Designing a minibinder against a Lachnospiraceae phage head closure protein

This site on a phage head closure protein from Lachnospiraceae posed a problem of mixed chemistry. Methionine, tyrosine and aliphatic side chains lay among arginines and glutamates, so a binder had to cover nonpolar surface while leaving each charge a partner or access to water.

Target sequence: MDYEGALIWEETGKDADGFPQTIQHKTPAYLSETAIKRAEAYEAMRTGVELTAVFRVRLEDWEETRHINNGKPAYAEKVIIDGAEYDIVRVYKPDKSMVELTCS

Starting minibinder, 92 residues: SGYVDRVVAGLRRILQRDIEAFKREAEAAPPEEKDEVKELALSRMLLRIAAVLGKNLRSVLSGDELEDLLKRLDEEVDREVTAFHNAVKAAQ

Co-folded model of the target and the binder:
């Protein structure tokens, strides 16, 4: 099933009064739900990681989330669909055009 | 162990219910989409089982018991997938 959603990463900034605030960065993206591999599902059962879904997104949308965090490249950390947020716990690139995001 | 056997029985009931639901969805799908529909339905079922295990049962099973449970689950999944493929082929 296909969704209009967004790829999210956040950083800590300051408001006008100097207090901490979260700055959210959104990249709109079309997300399609895809199947988890059996081996990945069994590994989640072994480790107790609760997984909700796997989504595919275009590589170009994923790469737009690229930023520097503590001197290292980093990418989106969450997916948002219809107001619900999902944490990205695994990233896999099955080919040159797509990225698979295993979400909890 | 009697506890592991009861857990397997509960998971088998979830598996059977979800397999019946996904069979209906796959039968309604166009021929070129049936495999994708089946795989997605199976994926959702496995994630539901993982959530049940992670929340309720993982802390009470030993490592050996968990591996035995996963082996039994994989055998059940294989059996249902094979039965589904055979049923689809017979209908063609």
């Amino acid at each position: 099933m296909d969704y209009e959603g967004a790829l999210i990463w956040e950083e800590t900034g300051k408001d006008a009064d100097g207090f901490p605030q979260t700055i959210q960065h959104k990249t709109p993206a079309y997300l399609s739900e895809t199947a988890i591999k059996r081996a990945e599902a069994y590994e989640a059962m072994r480790t107790g990681v609760e997984l909700t879904a796997v989504f595919r997104v275009r590589l170009e949308d994923w790469e737009e989330t690229r930023h520097i965090n503590n001197g290292k490249p980093a990418y989106a950390e969450k997916v948002i669909i219809d107001g619900a947020e999902y944490d990205i716990v695994r990233v896999y690139k099955p080919d040159k055009s797509m990225v698979e995001l295993t979400c909890s | 162990s009697g506890y592991v056997d009861r857990v397997v029985a509960g998971l088998r009931r979830i598996l059977q219910r979800d397999i019946e639901a996904f069979k209906r969805e796959a039968e309604a799908a166009p021929p070129e989409e049936k495999d994708e529909v089946k795989e997605l339905a199976l994926s959702r079922m496995l994630l539901r089982i993982a959530a049940v295990l992670g929340k309720n049962l993982r802390s009470v099973l030993s490592g050996d018991e968990l591996e035995d449970l996963l082996k039994r689950l994989d055998e059940e999944v294989d059996r249902e997938v094979t039965a589904f493929h055979n049923a689809v082929k017979a209908a063609q």

All structures were computed, and each outcome reflects a prediction about the interface, not a measurement of affinity. Each round made substitutions in the working design, the best binder up to that point. Residues belong to the binder unless marked as the target's.

Round 1. Leucine 40 to glutamine was paired with leucine 66 to alanine. Leu40, in helix 2, had rested against target Glu33 and Thr34, and Leu66, in helix 3, against target Arg46. The pair was predicted to be very harmful and was dropped. The binder could no longer be placed reliably. Loss of nonpolar packing on both helices was a plausible cause, but the two effects could not be separated.

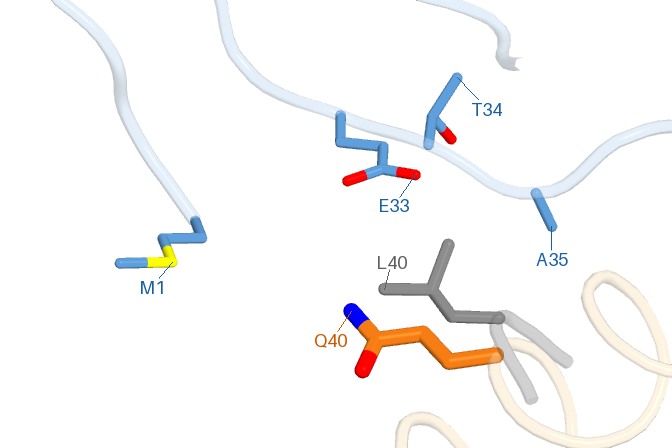
Leucine 40 to glutamine near target Glu33 and Thr34, with the old side chain gray, the new one orange and target residues blue. Dashes in these pictures mark polar contacts in a single prediction; the text goes by what most predictions agree on, which may be fewer bonds.

Round 2. Serine 43 to asparagine changed a helix 2 residue that touched target Ala35 and hydrogen-bonded to the backbone of target Ile36. Predicted to be very harmful, it was discarded. No dependable binding arrangement emerged, perhaps because a longer amide fitted poorly where a small hydroxyl had approached the target's main chain.

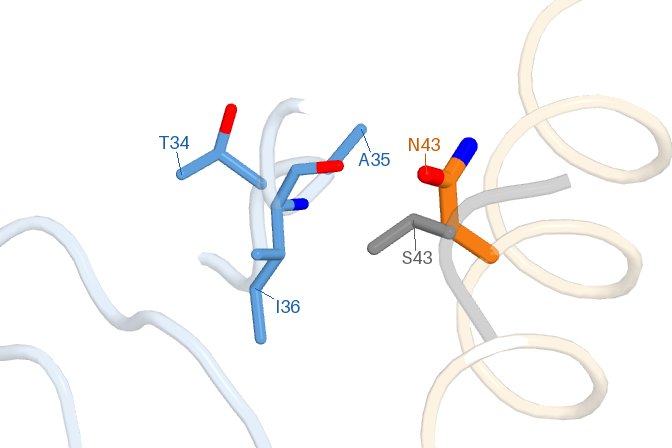
Serine 43 to asparagine beside target Thr34, Ala35 and Ile36.

Round 3. Helix 2 received leucine 42 to glutamate and leucine 47 to aspartate. Leu42 had no consistent partner, whereas Leu47 nestled against target Ile36, Leu51 and Thr52. The combination was predicted to be very harmful and was rejected. The modelled complex became uncertain. Burying a carboxylate in a largely nonpolar patch is costly, which made Asp47 the likelier cause, though it was never tested alone.

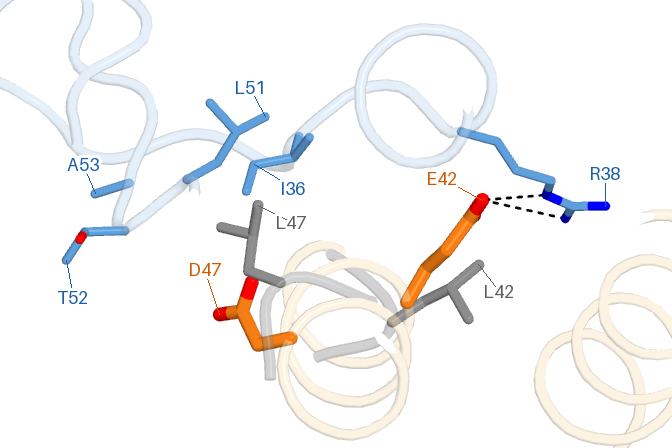
Leucine 47 to aspartate and leucine 42 to glutamate, with target Ile36, Arg38, Leu51 and Thr52.

Round 4. Glutamate 39 to isoleucine replaced a helix 2 residue that only grazed target Ala35. This was predicted to be very harmful, so Glu39 stayed. The binder's position on the target became unclear, and so faint an original contact did not explain the loss.

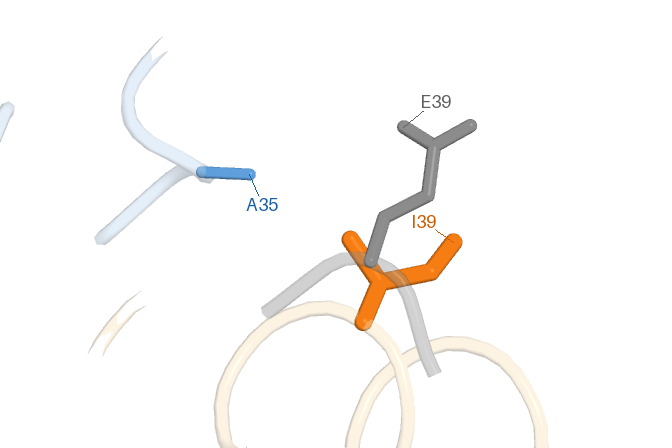
Glutamate 39 to isoleucine near target Ala35.

Round 5. Leucine 66 to isoleucine moved the branch point of a side chain lying against target Arg46. The substitution was predicted to be harmless but offered no gain, and was not kept. Ile66 met the same arginine, suggesting that either isomer supplied adequate nonpolar surface.

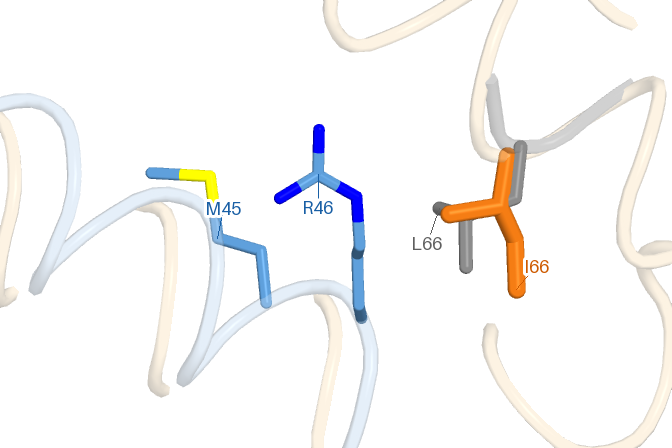
Leucine 66 to isoleucine beside target Met45 and Arg46.

Round 6. Alanine 50 to phenylalanine came with arginine 58 to lysine. Ala50, in helix 2, touched target Met45. Arg58, in a loop, lay along target Arg46, Thr47 and Gly48 and hydrogen-bonded to that arginine's backbone. Together they were predicted to be harmful, and neither was retained. Phe50 reached target Ala44, Met45, Val49 and Glu50, but Ile49 and Leu73 lost contact with target Met45. Lys58 merely brushed target Arg46 and Thr47, without the hydrogen bond. The ring may have crowded its neighbours, although the lysine could also have contributed.

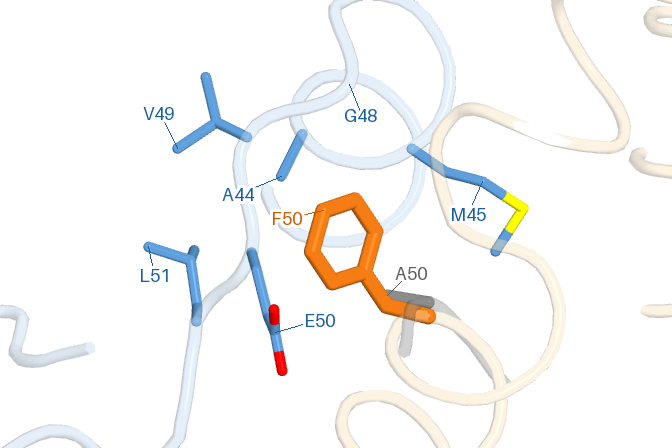
Alanine 50 to phenylalanine among target Ala44, Met45, Val49 and Glu50.

Round 7. Isoleucine 49 to methionine was combined with glutamate 67 to lysine. Ile49, in helix 2, leaned on target Met45, while Glu67, in helix 3, lay against target Arg46 and formed a salt bridge with it. The prediction was that the pair would be very harmful, and it was set aside. No trustworthy complex resulted. Turning an attraction to the arginine into a repulsion was the likely problem, but a role for Met49 could not be excluded.

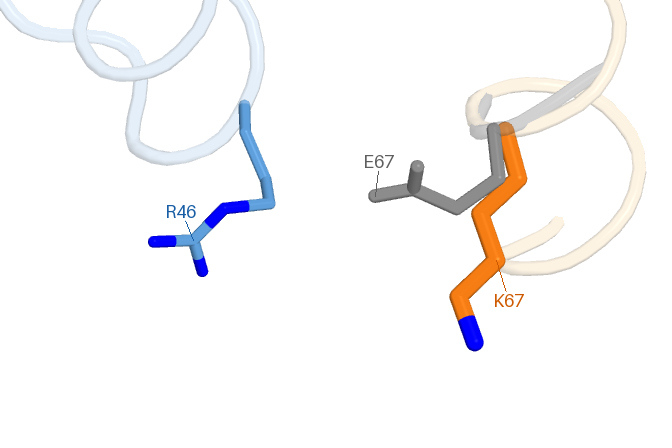
Glutamate 67 to lysine beside target Arg46.

Round 8. Glutamate 39 to glutamine accompanied leucine 66 to phenylalanine. Glu39 had skimmed target Ala35, and Leu66 had contacted target Arg46. These were predicted to be harmless, with no advantage, and the working design stood. Gln39 kept its light touch, while Phe66 spanned target Met45 and Arg46. Position 66 apparently had room for a ring, and comparison with round 4 hinted that polarity or shape mattered more than charge at position 39.

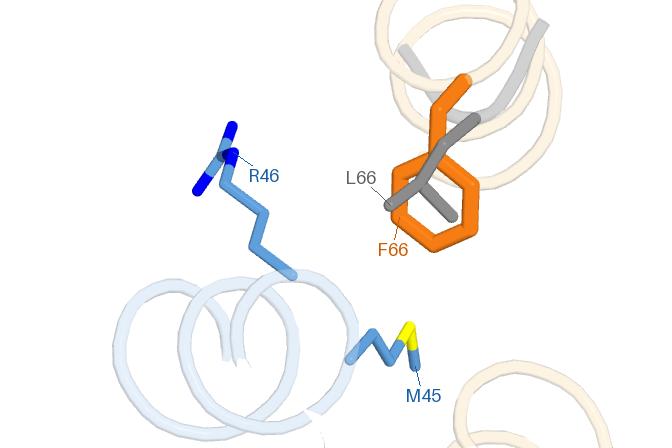
Leucine 66 to phenylalanine near target Met45 and Arg46.

Round 9. Leucine 73 to isoleucine altered a helix 3 contact with target Tyr42 and Met45. The predicted effect was neutral, so leucine remained. Ile73 only just reached those two residues, implying that close packing here was not essential.

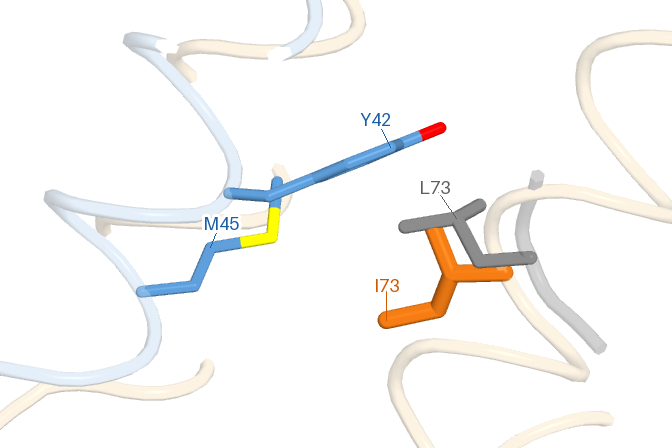
Leucine 73 to isoleucine with target Tyr42 and Met45.

Round 10. Valine 77 to glutamine put a polar group where helix 3 had rested on target Arg38. It was predicted to be harmful and was not adopted. The binder's placement was too uncertain to read contacts from. The longer side chain may have disturbed the salt bridges that nearby Asp74 and Asp78 made with the same arginine.

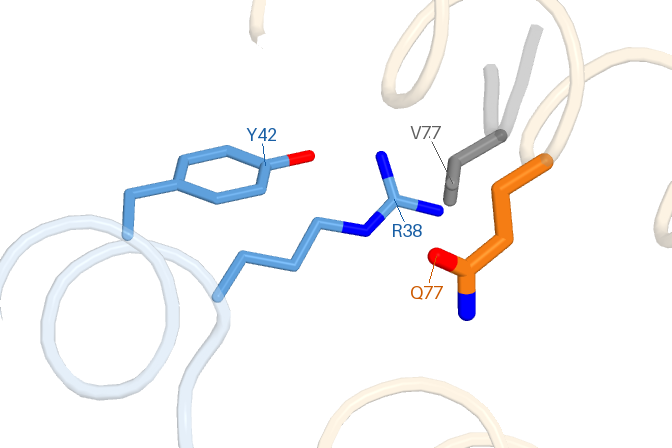
Valine 77 to glutamine near target Arg38 and Tyr42.

Round 11. Arginine 58 to alanine shortened the loop residue that ran along target Arg46 through Gly48 and hydrogen-bonded to the backbone there. Though predicted to be harmless, it brought no benefit and was left out. Ala58 made only glancing contact with target Met45 and Arg46. Packing also lapsed between Glu67 and target Arg46, and between Leu73 and target Tyr42. Arg58 thus seemed dispensable, which pointed toward phenylalanine as the trouble in round 6.

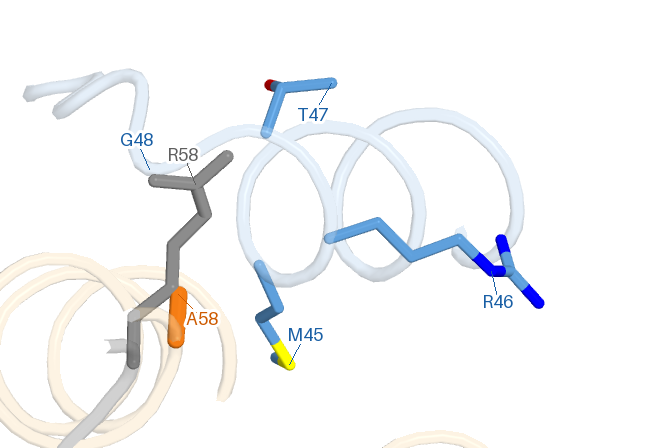
Arginine 58 to alanine beside target Met45, Arg46, Thr47 and Gly48.

Round 12. Alanine 50 to isoleucine enlarged the small side chain facing target Met45. This substitution was predicted to be helpful and entered the working design. Ile50 contacted Ala41 and Ala44 as well as Met45 on the target's helix. A medium-sized aliphatic group probably filled space that alanine left empty, without the crowding suspected for phenylalanine.

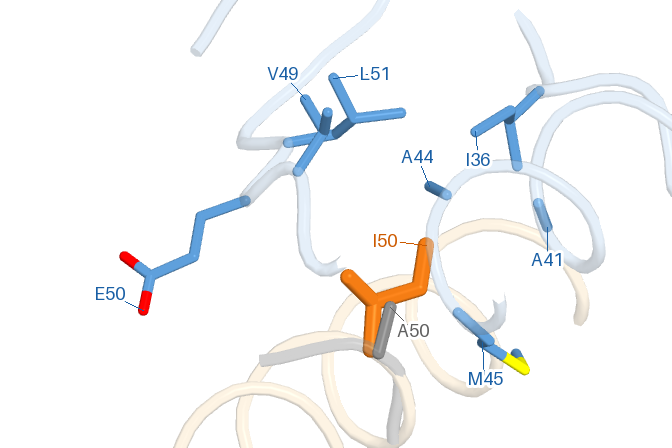
Alanine 50 to isoleucine among target Ala41, Ala44 and Met45.

Round 13. Glycine 54 to methionine, in helix 2, was made with glycine 63 to leucine, in helix 3. Neither glycine had touched the target consistently. The pair was predicted to be helpful, and both joined Ile50 in the working design. Met54 met target Met45, Leu63 met target Arg46, and the binder shifted. Glu67 gained contact with target Tyr42 and Met45, and Leu70 with target Tyr42. Meanwhile Ile49 and Leu53 left target Met45, and Ile50 left target Ala44. Added nonpolar surface and helices stiffened by the removal of glycine were both plausible reasons, but neither substitution could be credited alone.

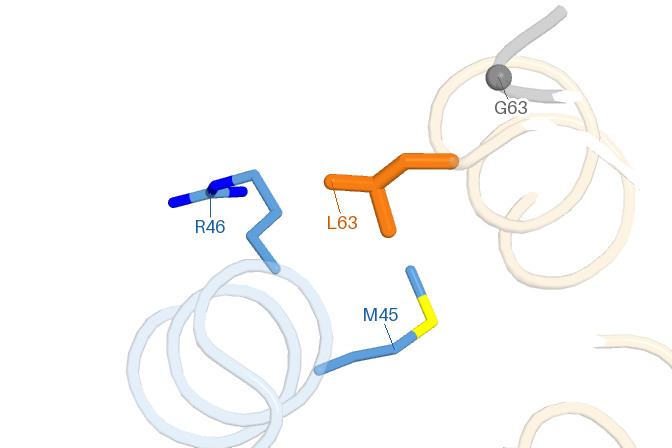
Glycine 63 to leucine near target Met45 and Arg46, with the earlier binder superimposed on the new pose.

Round 14. Serine 43 to asparagine was coupled with threonine 82 to glutamine. Ser43 still touched target Ala35 and bonded to the backbone of target Ile36, while Thr82, in helix 3, had no regular contact. Predicted to be very harmful, the pair was abandoned. Asn43 preserved serine's interactions and also pressed against target Ile36, Gln82 stayed off the interface, and Glu36 gained a hydrogen bond to the backbone of target Met1. These contacts did not account for the decline.

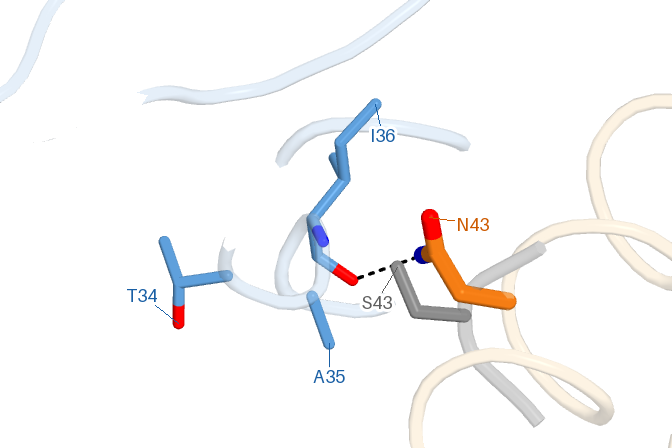
Serine 43 to asparagine with target Thr34, Ala35 and Ile36.

Round 15. Aspartate 5 to glutamate lengthened a helix 1 residue with no lasting target contact. The change was predicted to be neutral and was not carried forward. Glu5 likewise lay away from the target and kept the same charge, which probably explained the lack of effect.

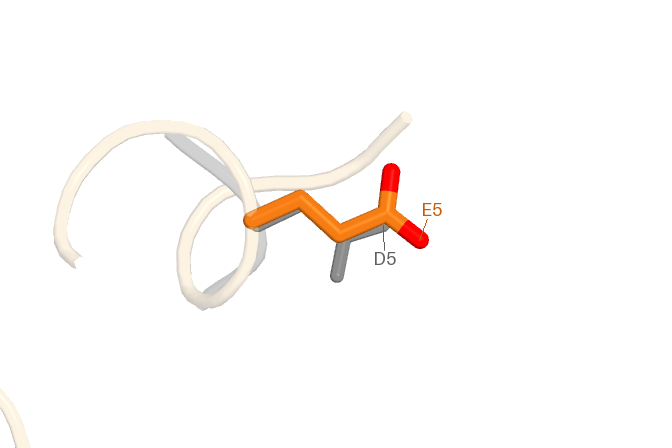
Aspartate 5 to glutamate, with no target residue close enough to draw.

Round 16. Serine 43 to asparagine was made alone, again replacing the residue beside target Ala35 and Ile36. It was predicted to be very harmful, and serine was retained. Asn43 touched both residues and kept the backbone hydrogen bond. Glu36 bonded to the backbone of target Met1 and Glu39 settled against target Ala35, while Glu67 lost target Tyr42. Asparagine therefore sufficed for a loss like that in round 14. The contacts gave no clear cause, though a strained fit would agree with all three asparagine results.

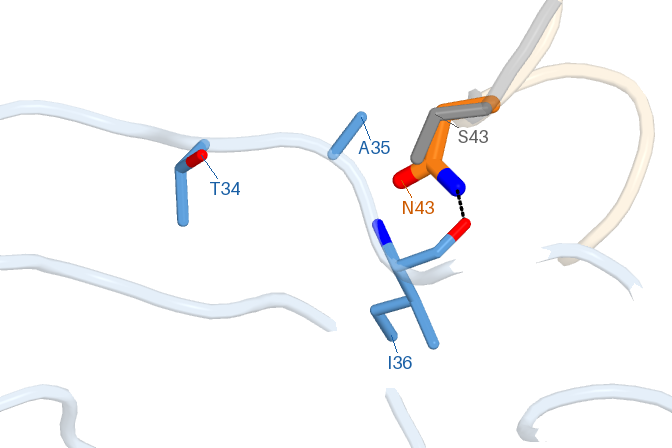
Serine 43 to asparagine next to target Thr34, Ala35 and Ile36.

The best design came from round 13 and carried alanine 50 to isoleucine, glycine 54 to methionine and glycine 63 to leucine. Together these were predicted to be very helpful relative to the start, and the interface was modelled with confidence.

Final sequence: SGYVDRVVAGLRRILQRDIEAFKREAEAAPPEEKDEVKELALSRMLLRIIAVLMKNLRSVLSLDELEDLLKRLDEEVDREVTAFHNAVKAAQ

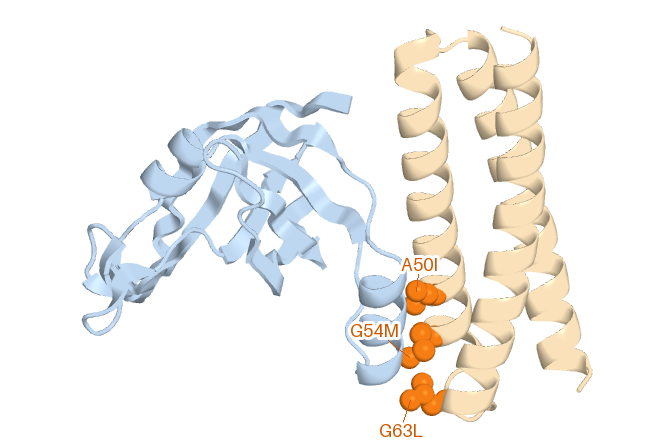
The whole final complex, with the target pale blue, the binder pale orange and side chains that differ from the start as orange spheres.

The predictions favored a binder that surrounded target Met45 with medium-sized nonpolar side chains: Ile50, Met54 and Leu70. Along helix 2, Leu47 covered target Ile36, Leu51 and Thr52, Leu46 met target Arg38 and Ala41, and Leu40 met target Glu33 and Thr34. On helix 3, Leu63 lay against target Arg46 and Lys71 against target Tyr42. Complementary charges framed this packing, with Arg44 opposite target Glu33, Glu67 opposite target Arg46, and Asp74 pairing with target Arg38 while hydrogen-bonding to target Tyr42. At position 43, next to the target's backbone, small serine was preferred.

Positions 58, 66 and 73 tolerated some variation in the starting design. The predictions argued against asparagine at 43, isoleucine at 39 and glutamine at 77. Less certainly, because the evidence came from paired substitutions, they also disfavored glutamine at 40, a negative charge at 47, a bulky ring at 50 and a positive charge at 67.